Scientist: The target is the regulatory protein RecX from Oceanospirillaceae, possibly just one domain of it: MLETLGEVKGAAVRLLARREHSRMELEQKIGARVAPELLAQALDALEAGGYLSDARFAAAYLRNKAAQGFGPMRIRGDMGRKGIGAELWQQSLEAEGIDWFEQARDLARRRFGAVTQEDRKHYAKCMRYLLGRGYNLDQARYALQQTDDE

The starting design is a 64-residue minibinder: MRRRRRATREQRRRLREARLELAPLLPLMAINDTPEVQRAIRNQMARIREIKREAGYGWDDDDD

Co-folded model of the target and the binder:
């Protein structure tokens, strides 16, 4: 269906105008409509022209998902499925500067309020929620701690 | 936590304007993707993304 370099570049740029995309995301969204060699040529040109950047995608994705309350283990896994490797993950962490311990704590306080370890079933439920959001055990324990200021 | 706000009439107008400014640049990119064309396209892309962010559009929301 898409047969020229200009057609493929145009389709990709219209997607990129909506938000950042990874190269792999564009391959998945457009690939059924275009020969693989032509798609690769178009995406290489878009990278060279500064329209497409996995680095910009990673930073934007991390920022967006962290704002939704997702933790680093889940976001990292999701980025991997979009073609983002360890180097760009680390770069996105440095660029965004997220304190995952405080992120988990803010989420827990908004979702559950004060949680006591004496209510073991409720504490376990809250812990499972945070682990499911992609926080690790240390972050989840910190999130459910009570402090003197509370 | 409240649901995402819907875009205002003014925000939707700004999005339409940015898209209208982007559309004619795509044929120019296809013919000759000069650094000037590249900057113009990237500027409009950034403008669209910023308006969507301010209006509370989600990561995959359409911006009709």
């Amino acid at each position: 269906m898409l047969e020229t370099l200009g057609e493929v570049k145009g389709a990709a740029v219209r997607l990129l105008a909506r938000r950042e995309h990874s190269r792999m995301e564009l391959e998945q969204k457009i690939g059924a409509r275009v020969a693989p060699e032509l798609l690769a040529q178009a995406l290489d040109a878009l990278e060279a022209g500064g329209y497409l950047s996995d680095a910009r995608f990673a930073a934007a994705y991390l920022r967006n998902k962290a704002a939704q309350g997702f933790g680093p283990m889940r976001i990292r896994g999701d980025m991997g499925r979009k073609g983002i490797g360890a180097e760009l993950w680390q770069q996105s962490l440095e660029a965004e500067g997220i304190d995952w311990f405080e992120q988990a704590r803010d989420l827990a306080r908004r979702r559950f309020g004060a949680v006591t370890q004496e209510d073991r079933k409720h504490y376990a439920k809250c812990m499972r929620y945070l682990l499911g959001r992609g926080y690790n055990l240390d972050q989840a324990r910190y999130a459910l701690q009570q402090t003197d200021d509370e | 936590m409240r649901r995402r706000r819907r875009a205002t009439r003014e925000q939707r107008r700004r999005l339409r304007e940015a898209r209208l400014e982007l559309a004619p640049l795509l044929p120019l990119m296809a013919i000759n993707d000069t650094p000037e064309v590249q900057r113009a396209i990237r500027n409009q892309m950034a403008r669209i993304r910023e308006i969507k962010r301010e209006a509370g559009y989600g990561w995959d929301d359409d911006d009709d």

How does it sit?

Colleague: All structures and outcomes here are computed, and none comes from an assay. Two binder helices lie against target V13, A17 and Y51, while the binder's acidic tail reaches target R18 and R19.

Scientist: Call the best design so far the template. The first step is M45W, replacing a second-helix methionine that touches target L16 and A17. Would weaker binding be expected?

Colleague: Yes, far weaker binding is predicted. No reliable pose emerges, so there are no contacts to interpret, but tryptophan may be too bulky here.

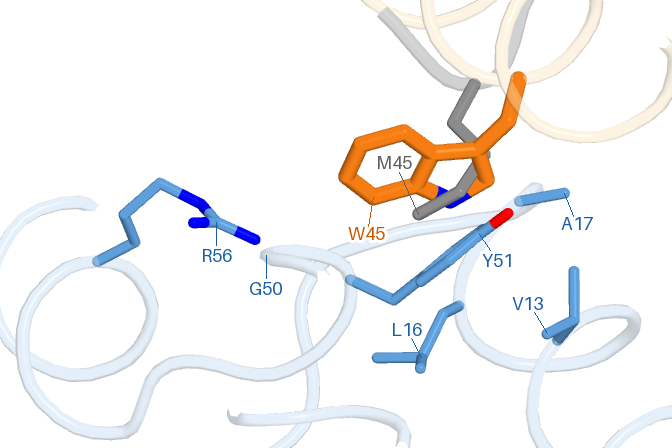
M45W near target L16 and A17, with the old side chain gray, the new one orange and target residues blue. In every panel, a dashed line is a polar contact in that particular model; only those that persist from model to model count as bonds in the text.

Scientist: W59E replaces a tail tryptophan that lies against target R19, F57, A60, Y61 and N64, its backbone hydrogen-bonded to that arginine. Is this predicted to be a stronger binder or a weaker one?

Colleague: A far weaker one, as modelled, with no dependable pose. A small, charged glutamate probably cannot cover that partly aromatic patch.

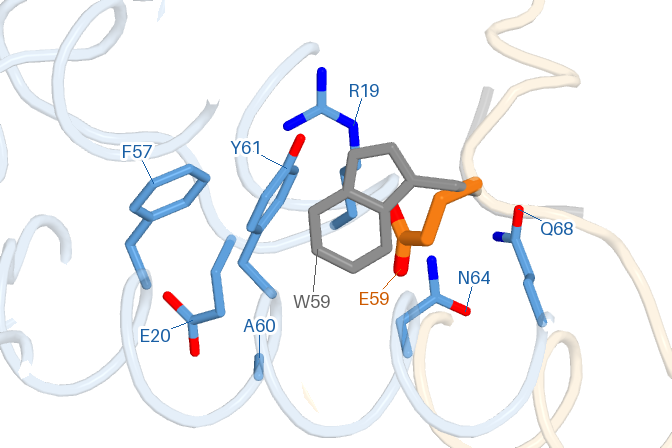
W59E beside target R19, F57, A60, Y61 and N64.

Scientist: D60E lengthens a tail residue that forms a salt bridge with target R19. Weaker or stronger?

Colleague: Neither, by prediction, so the template stays. Glutamate keeps the bridge but lies near the like charge of target E25, and the extra reach apparently buys nothing.

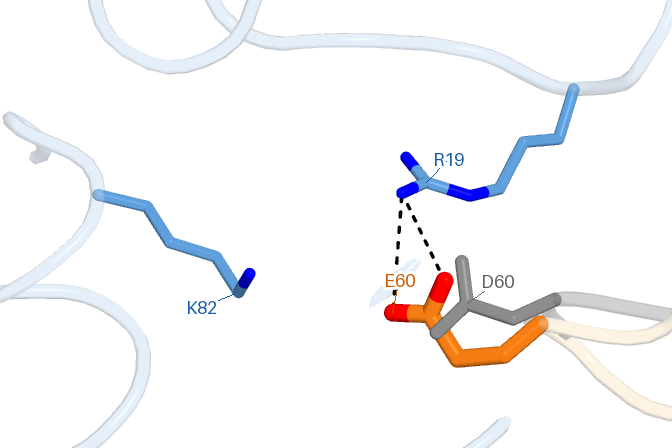
D60E with target R19 and K82.

Scientist: Binder K52, on the second helix, hydrogen-bonds to the backbone of target R18, and the tail's D62 pairs with that arginine's charge. True or false: K52W/D62E is predicted to favor binding.

Colleague: True in the predictions, and this becomes the template. W52 spreads over target A17 through E20, while E62 only grazes target R18. The pose shifts: binder R19 bonds to the target backbone, and binder M29 and D33 leave target Y51. Broader packing may help, but neither replacement is tested alone.

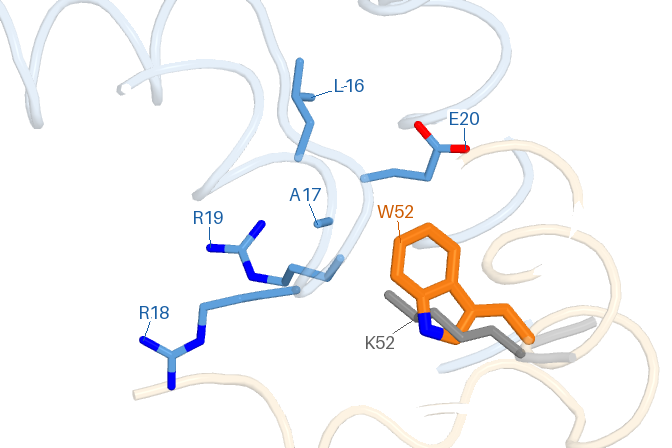
K52W near target A17 through E20, with the old binder laid onto the new pose.

Scientist: Next is R4K/A30K/Y57W. In the binder's loops, R4 touches target A67 and Y57 meets target A60 and R63. On its first helix, A30 contacts target G6 and E7. Does modelled binding go down?

Colleague: Yes, predicted binding falls sharply. K4 has no stable contact, K30 keeps only target E7, and W57 just brushes target N64. Lost packing may outweigh gains such as a salt bridge from binder D33 to target K9.

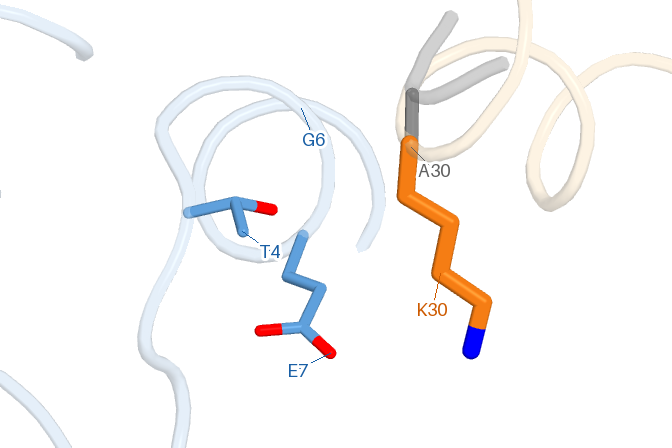
A30K beside target G6 and E7.

Scientist: L26Q/Y57V changes that tyrosine again, plus a first-helix leucine resting on target V13 and R14. Would it be expected to bind less well than the template?

Colleague: Yes, much weaker binding is expected. Q26 loses target V13, and V57 scarcely reaches target R63. Both replacements plausibly remove useful nonpolar contact.

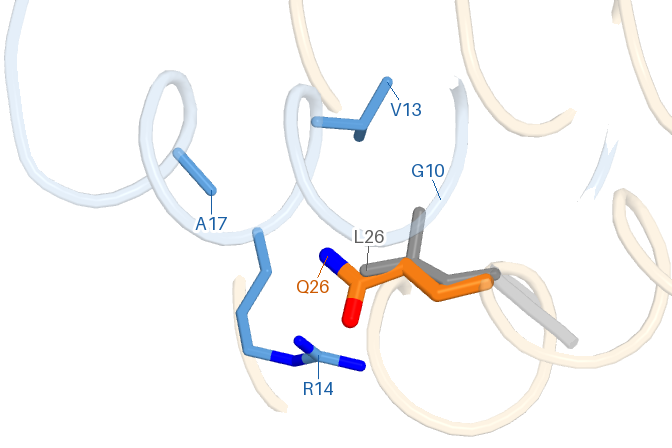
L26Q beside target V13 and R14.

Scientist: I41V/I48F/R49A alters the second helix, where the old residues touch target Y51, A17 and the like-charged R56, respectively. Which describes it better, stronger or weaker?

Colleague: Weaker, as computed. In a shifted pose, V41 keeps target Y51, F48 touches target A17 and R18, and A49 makes a backbone hydrogen bond with target A17. Binder R19 loses its bonds to the target backbone, but other contacts return, leaving the cause unclear.

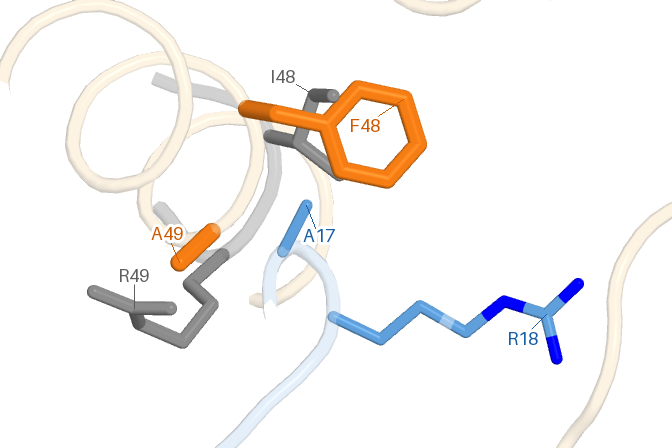
I48F/R49A near target A17 and R18, with the old binder superimposed on the new pose.

Scientist: W52R replaces the tryptophan covering target A17 through E20. Weaker or stronger?

Colleague: Stronger, by prediction, and it is carried forward. R52 lies against target R18 and hydrogen-bonds to its backbone. The pose shifts again, returning binder M29 and D33 to target Y51. Arginine may combine the original lysine's hydrogen bonding with some of tryptophan's packing.

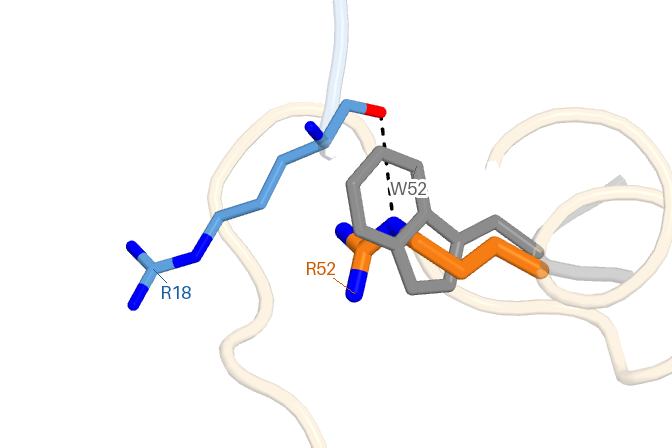
W52R beside target R18, with the old binder laid onto the new pose.

Scientist: Binder R19, on the first helix, now sits near the like charge of target R18. Binder Q38, on the second, touches target Y51, and W59 covers its patch. True or false: R19K/Q38R/W59E is expected to favor binding.

Colleague: False; it is predicted to disfavor binding. K19 makes no lasting contact, and R38 bonds to the backbone of target G49. E59 hydrogen-bonds to target N64 but gives up F57, A60 and Y61, which is probably the costly part.

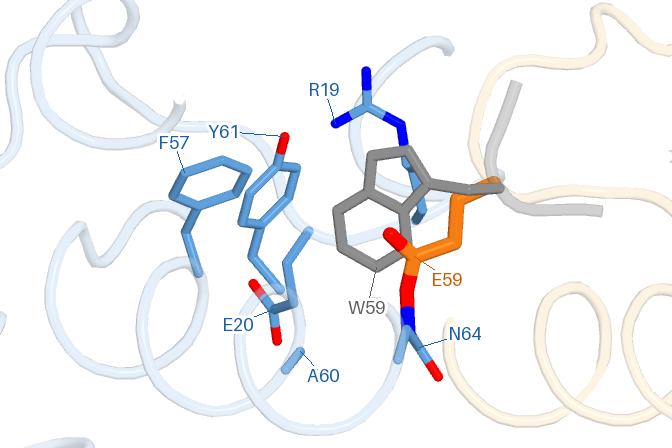
W59E among target R19, F57, Y61 and N64.

Scientist: E21R/A23G/Q38R repeats the replacement beside target Y51 and changes two first-helix residues without steady target contacts. Does predicted binding drop?

Colleague: No, modelled binding stays about level, and the template is unchanged. R21 remains uninvolved, G23 grazes target R14, and R38 again bonds to target G49. That extra bond seems to bring little in this combination.

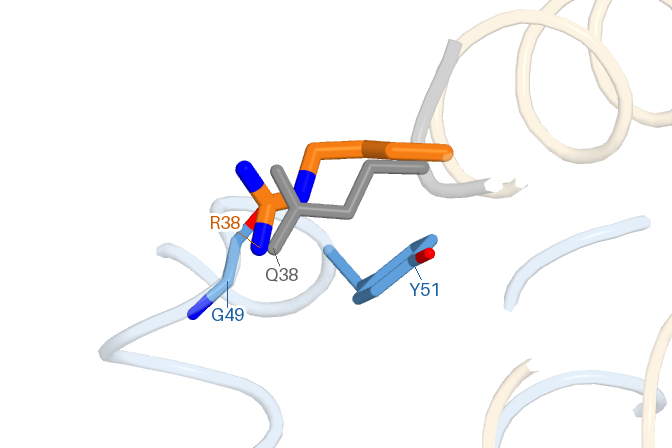
Q38R with target G49 and Y51.

Scientist: Now W59E comes alone, removing the ring from the target's aromatic patch in this template. Would poorer binding be expected?

Colleague: Yes, weaker binding is predicted. E59 touches only target R19, and binder R52 loses its bond to the target backbone. A new salt bridge from binder D60 to target K29 apparently cannot make up for the missing ring.

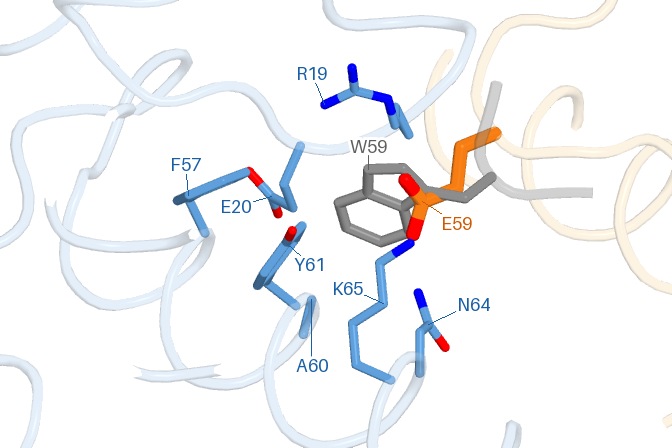
W59E with target R19, F57, Y61 and K65.

Scientist: M29L/M45F/W59Y changes that tryptophan and two methionines. Binder M29, on the first helix, touches target K9, V13 and Y51, while M45 meets target L16 and A17. Is it modelled as a stronger binder or a weaker one?

Colleague: A much weaker one in the predictions. L29 keeps its partners, F45 adds target V13 and Y51, and Y59 loses target F57 and A60. Crowding at 45 or reduced coverage at 59 could be responsible, but this step cannot separate the three changes.

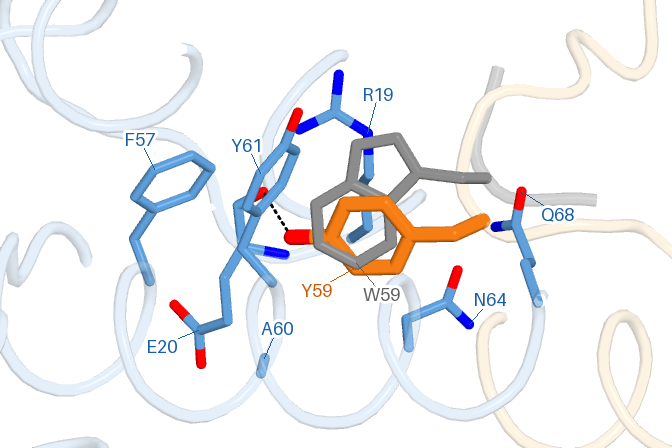
W59Y near target R19, F57, A60, Y61 and N64.

Scientist: M29K/Q38W replaces two residues that both touch target Y51. Weaker or stronger?

Colleague: Far weaker, as computed. W38 still meets the tyrosine, but K29 has no stable contact, and binder D33 loses its hold on target Y51. Lysine may be poorly suited to a spot between the target's positive K9 and nonpolar V13.

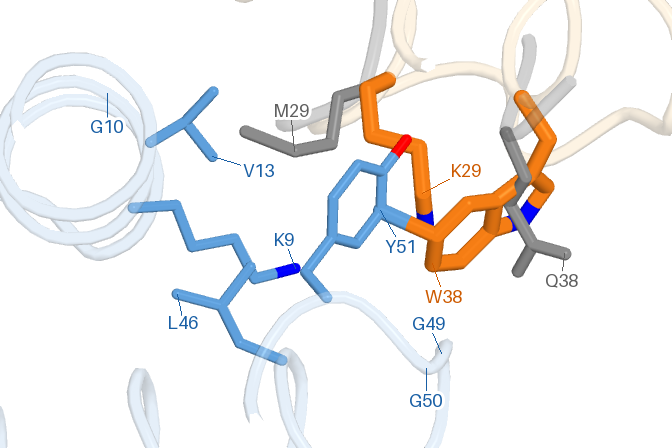
M29K/Q38W around target K9, V13 and Y51.

Scientist: The binder's terminal M1 has no steady partner, while W59 rests on the aromatic patch. True or false: M1E/W59E is expected to favor binding.

Colleague: False; predicted binding weakens. E1 stays free, and E59 keeps the backbone bond to target R19 but loses the rest of the patch. This suggests that the bond is no substitute for the ring's packing.

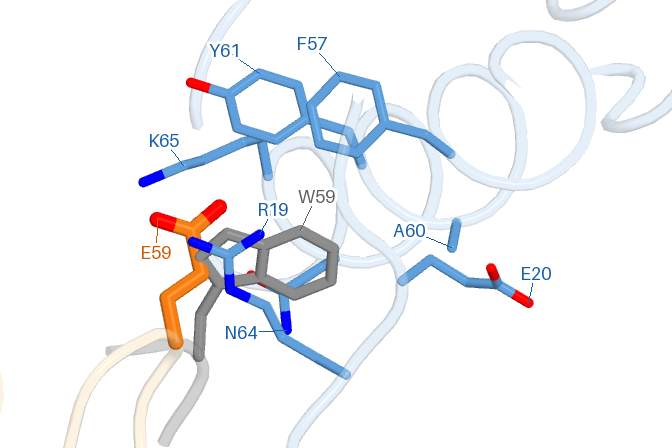
W59E beside target R19, F57, A60 and Y61.

Scientist: In R9A/R42L/M45I, the first-helix R9 has no steady contact. On the second helix, R42 bonds to the backbone of target G49, and M45 touches target L16 and A17. Does computed binding go down?

Colleague: No, predicted binding goes up, and this becomes the template. A9 stays clear, L42 rests on target Y51, and I45 on target A17. Binder L22 and Q38 gain contacts with target V13 and G49, respectively, and binder R49 bonds to the backbone of target R19. Compact nonpolar side chains may seat the helices better, though no single replacement can take the credit.

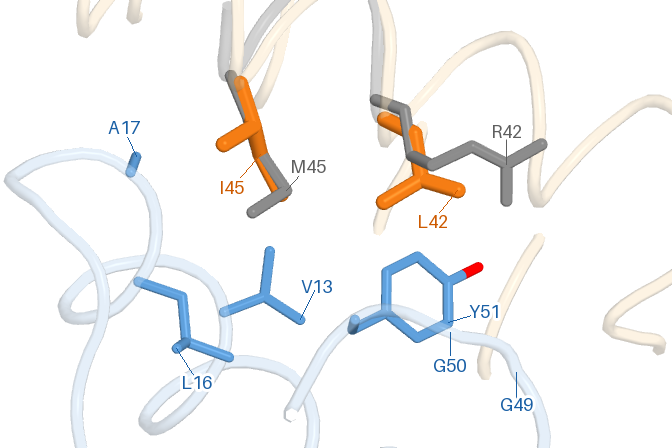
R42L/M45I near target L16, A17, G49 and Y51.

Scientist: D33E/Q38R/W59E changes the loop aspartate hydrogen-bonded to target Y51, the glutamine against target G49 and Y51, and the tryptophan on the aromatic patch. Is weaker binding predicted?

Colleague: Yes, weaker binding is expected. E33 adds a salt bridge to target K9, and R38 keeps the glutamine's partners, but E59 retains only target R19 and N64. Losing the ring is again the likeliest cause.

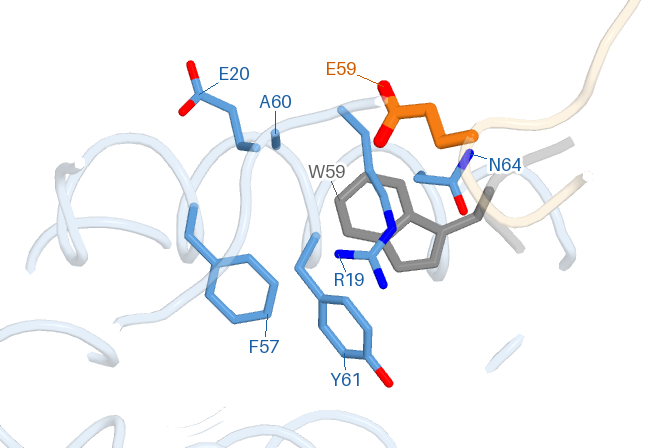
W59E with target R19, F57, Y61 and N64.

Scientist: D33E/I45T pairs that replacement beside target Y51 with a change to the isoleucine on target A17. Is it predicted to be stronger than the template, or weaker?

Colleague: Weaker, as modelled. E33 again bridges to target K9, and T45 still touches target A17, but the contacts recently gained by binder L22, Q38 and R49 disappear. The smaller, more polar threonine may support the helices less well, although its effect is not isolated.

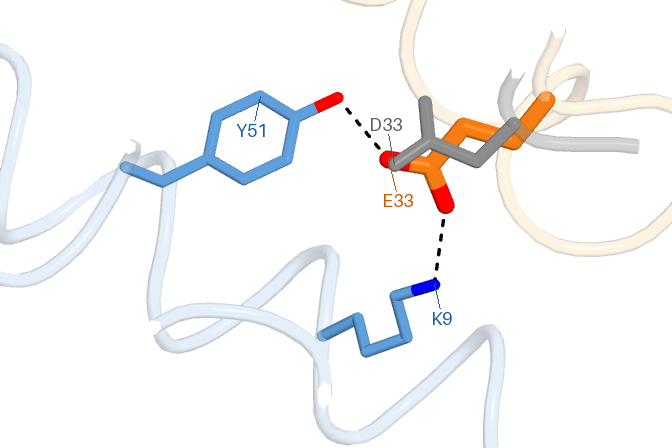
D33E beside target K9 and Y51.

Scientist: Which design is best overall?

Colleague: The one carrying R9A/R42L/M45I/K52R/D62E, which has a confidently modelled interface and is predicted to bind far better than the start: MRRRRRATAEQRRRLREARLELAPLLPLMAINDTPEVQRAILNQIARIREIRREAGYGWDDEDD

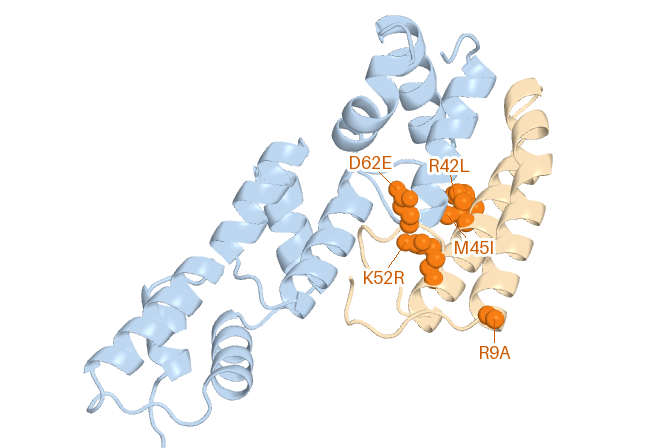
The final complex, with the target pale blue, the binder pale orange and side chains that differ from the start as orange spheres.

Scientist: What does this target want from a binder?

Colleague: The predictions favor a nonpolar face over target V13, A17 and Y51, made of binder L22, L26, M29, I41, L42, I45 and I48. Polar contacts flank it: binder D33 bonds to target Y51, R49 pairs with target E20, R52 bonds to the backbone of target R18, and either acidic residue at binder position 60 pairs with target R19. The best-supported preference is tryptophan at binder position 59, covering target F57, A60 and Y61.

They disfavor glutamate at 59 and tryptophan at 45. Less certainly, because those replacements come in combinations, they also disfavor polar or charged residues at 26, 29 and 45, phenylalanine at 45 and tyrosine at 59. Overall, they favor preserving close packing over trading it for another salt bridge.